# Substitutions in a minibinder against chromate reductase

Target, chromate reductase from Pseudomonadota: MKLLAISGSARQESTNTALLMAMRGLAPVGVDVSVFHRLDTLPVFSPDLEGEQTPVAVVDFLSRIAGADGIIISSPEYVRAIPGGLKNAIDWMVSRYEIIGKPIALAHASHRGDDMLASLRVVLGTVSDGFLPQVFLRLPLVGKSVEDIALLMREPGYTSQITDFLSEVAAAIEAR

Starting binder, 63 residues: SEAARKRRLKEAKMILAHYQKKLAENLAETARLGYKTPAGIIAENNYRHLVEIAKGLVKKFSQ

The predicted pose of the binder on its target:
């Protein structure tokens, strides 16, 4: 089973990216997690760019979506909303049929961000019948360094929450 | 290429049919309730937008 984890942050040091990297390292046997954290490479969506004019970065991104059995998204909240880069990536996804039935689950690295999460749930539930609103991980990591997060990911309480979440995502995909 | 264009046209028609169905289901639910809920208004607007995007794709790849 192949899962694509998308970070809503393109920052060098991001708690969301670190959470998704931990998922890659903790993936159970039979689950392969890849992480995409370069939303900054996607130009602004334009329907005029569809077809042979589609930028290579967009083609690569959409091929990752098409090749995944499911998607995990972890995103910060920017100005009480979905980050512009993540919304732009979703705009590119809606031009392809693969997103319509694609299983999607959320993970969240903060005790805050409920306005962003509510908006993102509406957006994902609209673009994909495969959105899994009941499959969710909240693991507060905001304010911790990447090094401190790596140490926490050795603790059984953190590792079990991540492995349980990945198993739940996998089970929901298999039950479809 | 012509084969790629035809593949994209078929895909665009499938996307259009999907969101037209979602919009129709939303409008039928509103009719059943007898009024628009806030969630129903948001969903209606989103599906109308996605229908228009899909129509644009059909037009583009029909050429």
């Amino acid at each position: 089973m192949k899962l694509l984890a998308i970070s809503g942050s393109a920052r060098q040091e991001s708690t969301n990216t670190a959470l998704l990297m931990a998922m890659r390292g903790l993936a159970p046997v039979g689950v392969d997690v890849s992480v995409f954290h370069r939303l900054d490479t996607l130009p602004v969506f334009s329907p005029d760019l569809e077809g042979e004019q589609t930028p290579v970065a967009v083609v690569d991104f959409l091929s990752r979506i098409a090749g995944a059995d499911g998607i995990i998204i972890s995103s910060p909240e920017y100005v009480r909303a979905i980050p512009g880069g993540l919304k732009n990536a979703i705009d590119w996804m809606v031009s392809r049929y693969e997103i319509i039935g694609k299983p999607i689950a959320l993970a969240h690295a903060s005790h805050r961000g409920d306005d962003m999460l509510a908006s993102l749930r509406v957006v994902l539930g609209t673009v994909s019948d495969g959105f899994l609103p009941q499959v969710f991980l909240r693991l507060p990591l905001v304010g911790k360094s990447v090094e401190d997060i790596a140490l926490l990911m050795r603790e059984p309480g953190y590792t079990s929450q991540i492995t349980d979440f990945l198993s739940e995502v996998a089970a929901a995909i298999e039950a479809r | 290429s012509e084969a790629a264009r035809k593949r994209r046209l078929k895909e665009a028609k499938m996307i259009l049919a999907h969101y037209q169905k979602k919009l129709a289901e939303n409008l039928a639910e509103t009719a059943r309730l007898g009024y628009k809920t806030p969630a129903g208004i948001i969903a209606e607007n989103n599906y109308r937008h996605l229908v228009e995007i899909a129509k644009g794709l059909v037009k583009k790849f029909s050429q």

The binder meets the target with two helices. Helix 1 lies along target Arg96, Tyr97 and Ile100, with salt bridges to Glu50 and Asp129 at either end of this patch. Helix 2 runs from target Thr126 across Val94 to the stretch from Pro47 to Gly51. All structures and outcomes are computed, and none has been confirmed by experiment. Each design is compared with its parent, the best design up to that point.

## Design 1: E11W

Binder Glu11 rests against target Arg96 and Tyr97 and hydrogen-bonds to the Tyr97 backbone, close to the like charge of target Glu98. With E11W, the predicted hold on the target loosens sharply.

The variant cannot be placed reliably. Tryptophan removes the charge repulsion, but its bulk may fit poorly here.

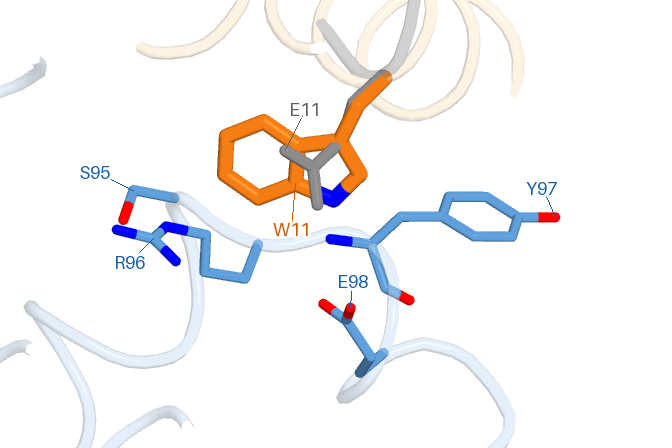
E11W laid onto the parent's pose near target Arg96, Tyr97 and Glu98, with the old side chain gray, the new one orange and target residues blue. Dashes in these pictures mark polar contacts in a single prediction; only those that persist from model to model count as bonds in the text.

## Design 2: Y19W, K22I and F61D

Binder Tyr19 hydrogen-bonds to the backbone of target Val127, Lys22 pairs with target Asp129, and Phe61 lies on target Glu50 and Gly51. The binder bearing Y19W, K22I and F61D is predicted to stick far worse than the parent.

No dependable binding mode emerges. Losing the tyrosine hydroxyl, removing the salt bridge and placing an acid near target Glu50 could each contribute.

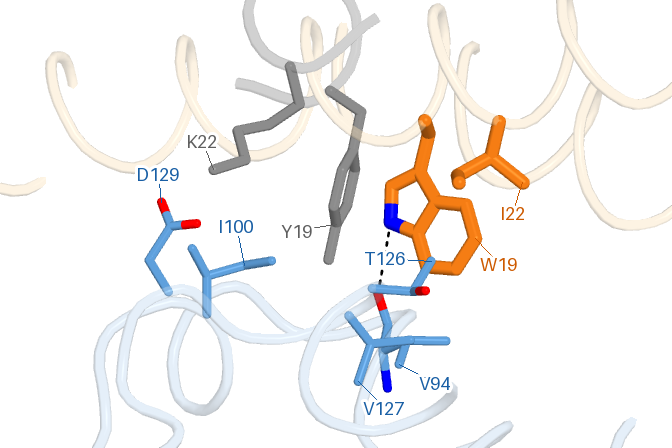
Y19W and K22I with target Ile100, Val127 and Asp129.

## Design 3: K21A, N46Q and R48K

Binder Asn46 touches target Thr126, while binder Lys21 and Arg48 make no consistent contact. The predicted effect of K21A, N46Q and R48K is much weaker binding.

The binder's position becomes uncertain, and the parent's contacts do not explain why.

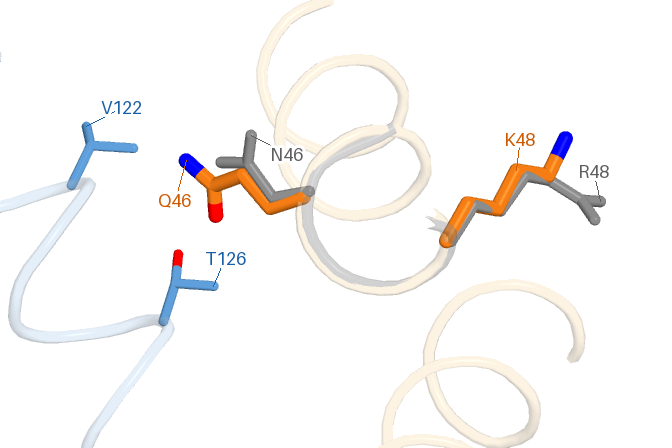
N46Q and R48K laid onto the parent's pose near target Val122 and Thr126.

## Design 4: N46Q, L50I and A54Q

On binder helix 2, Asn46 touches target Thr126, Leu50 touches target Val94, and Ala54 has no steady partner. For the N46Q, L50I and A54Q variant, the prediction is much better binding, and it becomes the parent.

Gln46 hydrogen-bonds to target Lys87 and contacts Val123 and Thr126. Ile50 stays on target Val94, whose backbone now bonds with binder Gln54. Binder Ile42 also gains target Val122 and binder His49 bonds to target Asp91, while binder Glu11 leaves target Arg96. The longer glutamines plausibly reach polar partners that were out of range, but no substitution can be credited alone, and N46Q was also present in design 3.

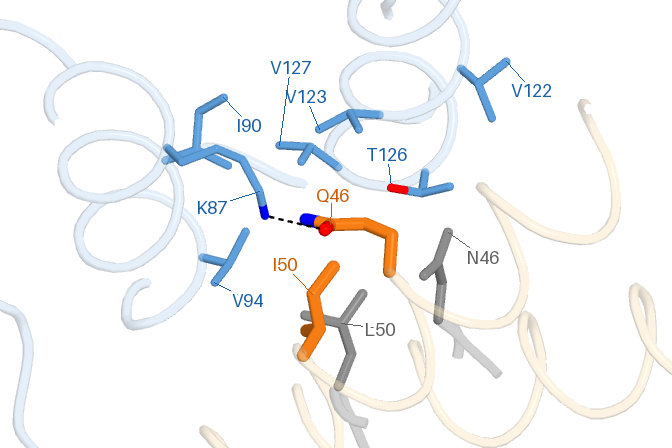
N46Q and L50I with target Lys87, Val94, Val123 and Thr126.

## Design 5: R8K, I15Y and K22R

Binder Arg8 forms a salt bridge with target Glu50 and lies against Arg96. Binder Ile15 contacts target Arg96 and Tyr97, and binder Lys22 pairs with target Asp129. With R8K, I15Y and K22R, the modelled hold loosens greatly.

Lys8 lacks the salt bridge yet remains near the positive charge of target Arg96, whereas Arg22 keeps its pairing. Tyr15 adds target Ile100 and bonds to the Tyr97 backbone, which binder Glu11 releases. The lost bridge or crowding at position 15 may outweigh these additions.

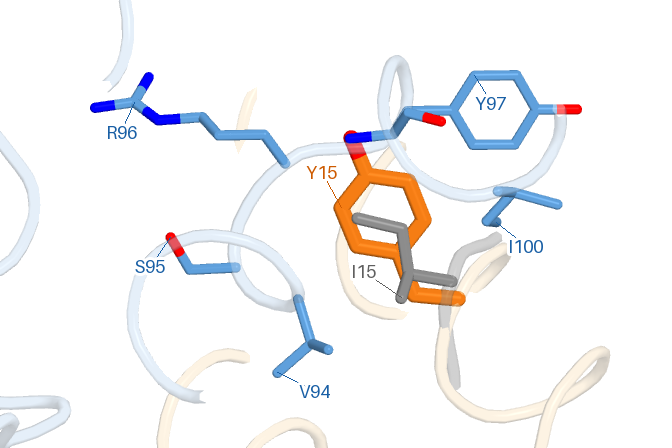
I15Y with target Arg96, Tyr97 and Ile100.

## Design 6: R8Y

Binder Arg8, which bridges to target Glu50 and leans on Arg96, is here changed alone. The binder bearing R8Y is expected to stick less well than the parent.

Tyr8 instead contacts target Gly51 and bonds to its backbone, and binder Lys60 gains a bond to the backbone of target Pro47. These apparently do not replace the charge pair.

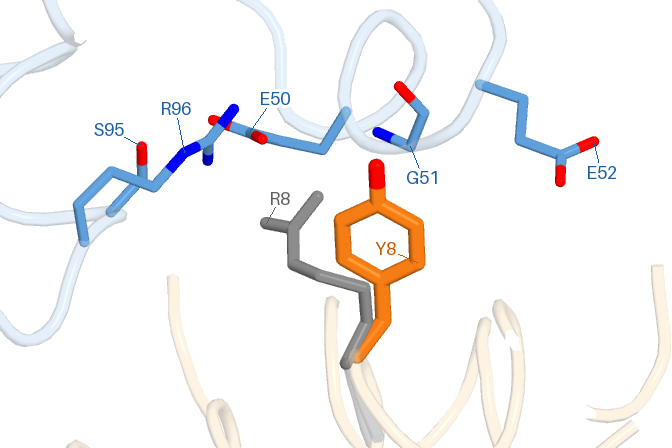
R8Y with target Glu50, Gly51 and Arg96.

## Design 7: I15S

Binder Ile15 sits against target Arg96 and Tyr97. The predicted effect of I15S is stronger binding, and the substitution is carried forward with those of design 4.

Ser15 only grazes target Tyr97 and Ile100, and binder Glu11 loses its backbone bond to Tyr97. On helix 2, however, Ile50 gains target Thr126 and Ile53 gains target Val94. A smaller side chain on helix 1 may let helix 2 settle more closely.

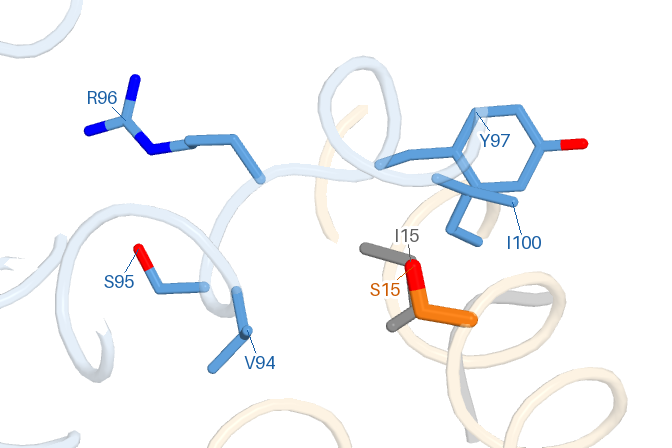
I15S with target Arg96, Tyr97 and Ile100.

## Design 8: R8Y, Q54L and L57H

In this parent, binder Arg8 engages target Glu50, Arg96 and the Ser95 backbone. Binder Gln54 bonds to the backbone of target Val94, and binder Leu57 covers target Pro47, Glu50 and Ser95. For the R8Y, Q54L and L57H variant, computed binding is far worse.

Tyr8 contacts only target Gly51, Leu54 scarcely reaches target Val94, and His57 keeps the neighbours of the leucine. Both helix 2 contacts gained in design 7 disappear. The loss of two polar anchors is a likely cause, although their shares cannot be separated.

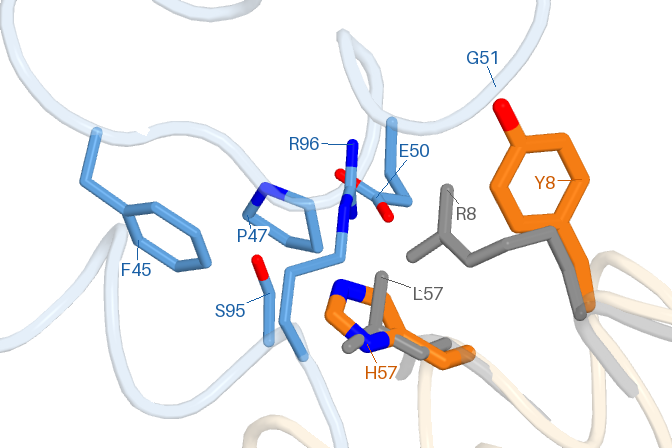
L57H and R8Y with target Pro47, Glu50, Gly51 and Ser95.

## Design 9: I53L

Binder Ile53 fits against target Phe45, Asp91 and Val94. With I53L, the predicted hold becomes much looser.

Leu53 keeps target Phe45 but trades Asp91 and Val94 for Pro47. Further along the helix, binder Ile42 loses target Val122, and binder Gln46 loses target Lys87 and Val123. Isoleucine and leucine are the same size, so the position of the branch probably matters for seating the helix.

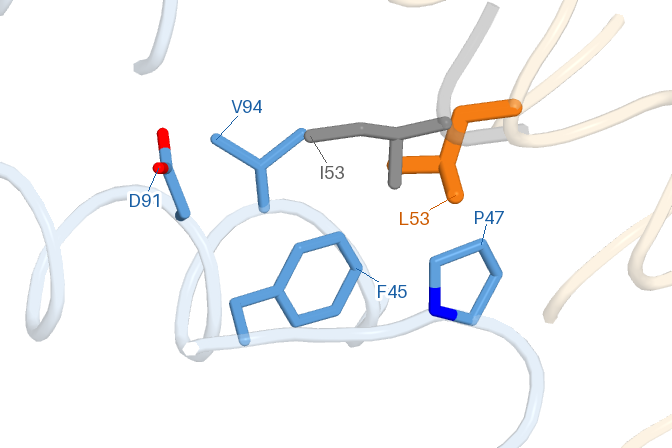
I53L with target Phe45, Pro47, Asp91 and Val94.

## Design 10: R8D, E11F and I50Q

Binder Arg8 pairs with target Glu50, Glu11 touches target Tyr97, and Ile50 spans target Val94 and Thr126. The binder bearing R8D, E11F and I50Q is predicted to stick far worse than the parent.

The complex has no trustworthy arrangement. Aspartate may repel target Glu50, glutamine puts a polar group on a largely nonpolar patch, and phenylalanine adds bulk. Any of these could be responsible.

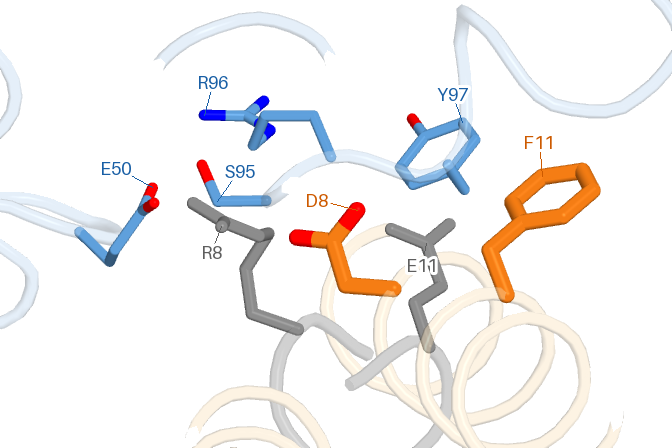
R8D and E11F with target Glu50, Ser95, Arg96 and Tyr97.

## Design 11: E11W, M14L and H49K

Binder Glu11 and Met14 both touch target Tyr97, while binder His49 rests on and hydrogen-bonds to target Asp91. The expected effect of E11W, M14L and H49K is a large weakening of binding.

Trp11 and Leu14 still contact Tyr97. Lys49 forms a salt bridge with target Asp91 but also approaches target Lys87, so repulsion may offset the gain. E11W, unfavorable alone in design 1, may also contribute.

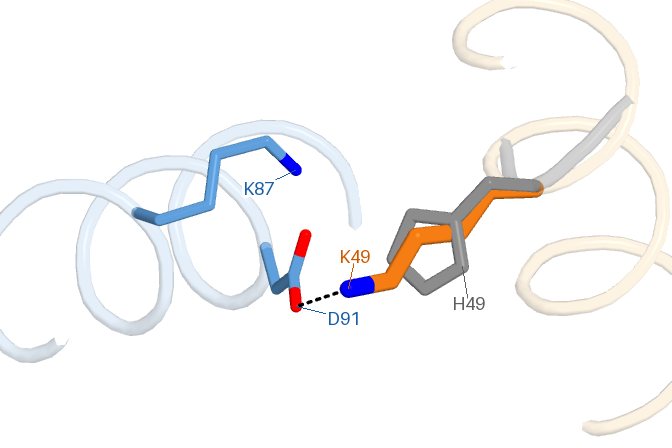
H49K with target Lys87 and Asp91.

## Design 12: E11V, K22N and G56L

Binder Glu11 contacts target Tyr97, Lys22 pairs with target Asp129, and Gly56 just brushes target Pro47. For the E11V, K22N and G56L variant, the prediction is much poorer binding.

Val11 keeps target Tyr97 and Leu56 reaches target Pro47, but Asn22 makes little contact with Asp129. Binder Ile50 and Lys60 pick up target Val127 and Pro47 respectively, while binder Ile53 loses target Asp91 and Val94. The missing salt bridge and a shift of helix 2 are both plausible causes.

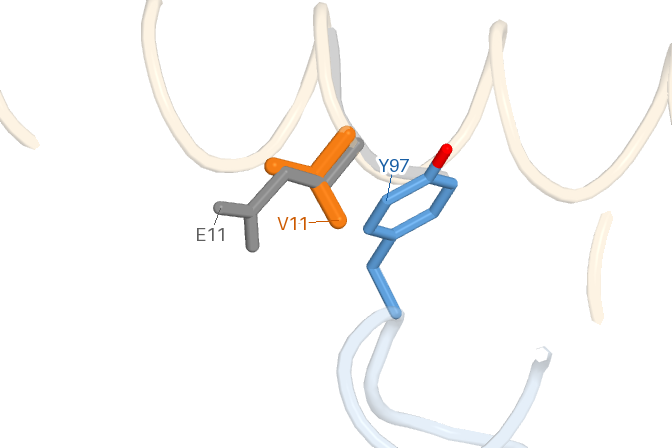
E11V with target Tyr97.

## Design 13: A39E

Binder Ala39 lies at the edge of the interface, hardly in contact with target Val122. With A39E, the modelled hold is essentially unchanged, and the parent is retained.

Glu39 does reach Val122, but a peripheral contact between a charged side chain and a valine probably adds little.

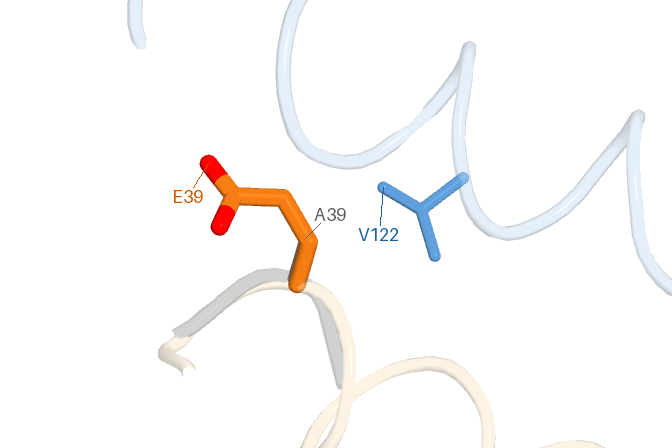
A39E with target Val122.

## Design 14: L57K

Binder Leu57 nestles among target Pro47, Glu50 and Ser95. The binder bearing L57K is expected to stick far less well than the parent.

Lys57 touches target Glu50 and bonds to the Ser95 backbone but leaves Pro47. Binder Arg8 moves onto target Gly51, losing its Glu50 salt bridge and its Arg96 contact. The added positive charge may displace the arginine without supplying a bridge of its own.

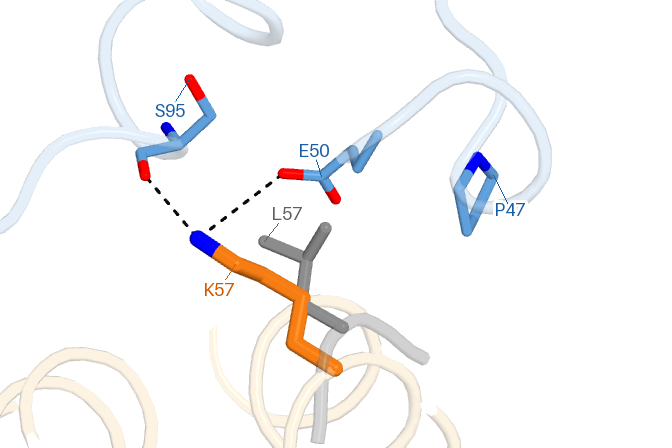
L57K with target Pro47, Glu50 and Ser95.

## Design 15: Y47F

Binder Tyr47 lies against target Thr126. The predicted effect of Y47F is binding that is neither appreciably stronger nor weaker, so the parent stays.

Phe47 keeps the same contact, and binder Ile50 additionally touches target Val127. The hydroxyl appears dispensable.

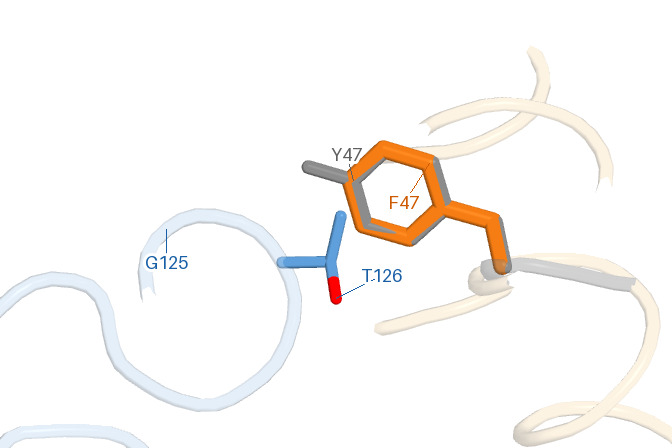
Y47F with target Gly125 and Thr126.

## Design 16: K22R, Q46M and K60M

Binder Lys22 pairs with target Asp129, Gln46 bonds to target Lys87, and Lys60 bonds to the backbone of target Asp48 and Glu50. For the K22R, Q46M and K60M variant, computed binding is much weaker.

Arg22 preserves the salt bridge. Met46 lies on target Val123 and Thr126, and Met60 on target Glu50, but neither keeps the hydrogen bonds. Binder Ile42 and His49 also lose target Val122 and Asp91. This suggests that nonpolar contact cannot replace the polar bonds at one or both positions.

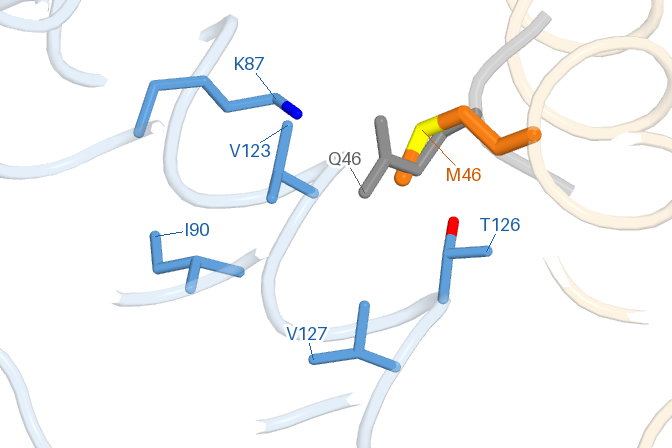
Q46M with target Lys87, Val123 and Thr126.

## The final design

Design 7 is the best overall. It carries I15S, N46Q, L50I and A54Q and is predicted to bind far better than the starting binder, with a confidently modelled interface.

Final binder: SEAARKRRLKEAKMSLAHYQKKLAENLAETARLGYKTPAGIIAENQYRHIVEIQKGLVKKFSQ

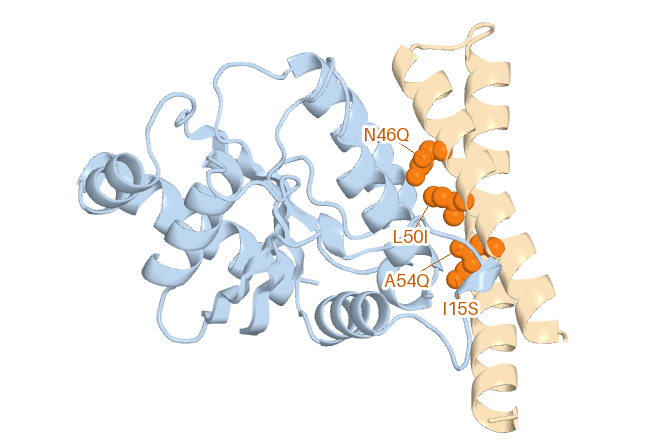
The final complex, with the target pale blue, the binder pale orange and the side chains that differ from the start as orange spheres.

## What the target wants from a binder

The predictions favor a closely fitted nonpolar centre on helix 2: Ile50 on target Val94 and Thr126, Ile53 on target Phe45 and Val94, and Leu57 on target Pro47. Around it they favor hydrogen-bonding side chains, with Gln46 reaching target Lys87, His49 reaching target Asp91, and Gln54 and Lys60 reaching the target backbone. Support for Ile50 and these polar positions comes only from combined substitutions.

On helix 1, they favor arginine at position 8 to pair with target Glu50, and a small residue such as serine at 15. A positive residue at 22 maintains the bridge to target Asp129, though its contribution is not isolated. Binder Glu11, Met14, His18 and Tyr19 cover target Tyr97, Ile100 and Val127. Elsewhere on the binder, glutamate at 39 and phenylalanine at 47 are tolerated.

The predictions argue against tryptophan at binder position 11, leucine at 53, lysine at 57, and changes that break the Arg8 salt bridge. They also caution against adding contacts at the expense of existing polar anchors or the seating of helix 2.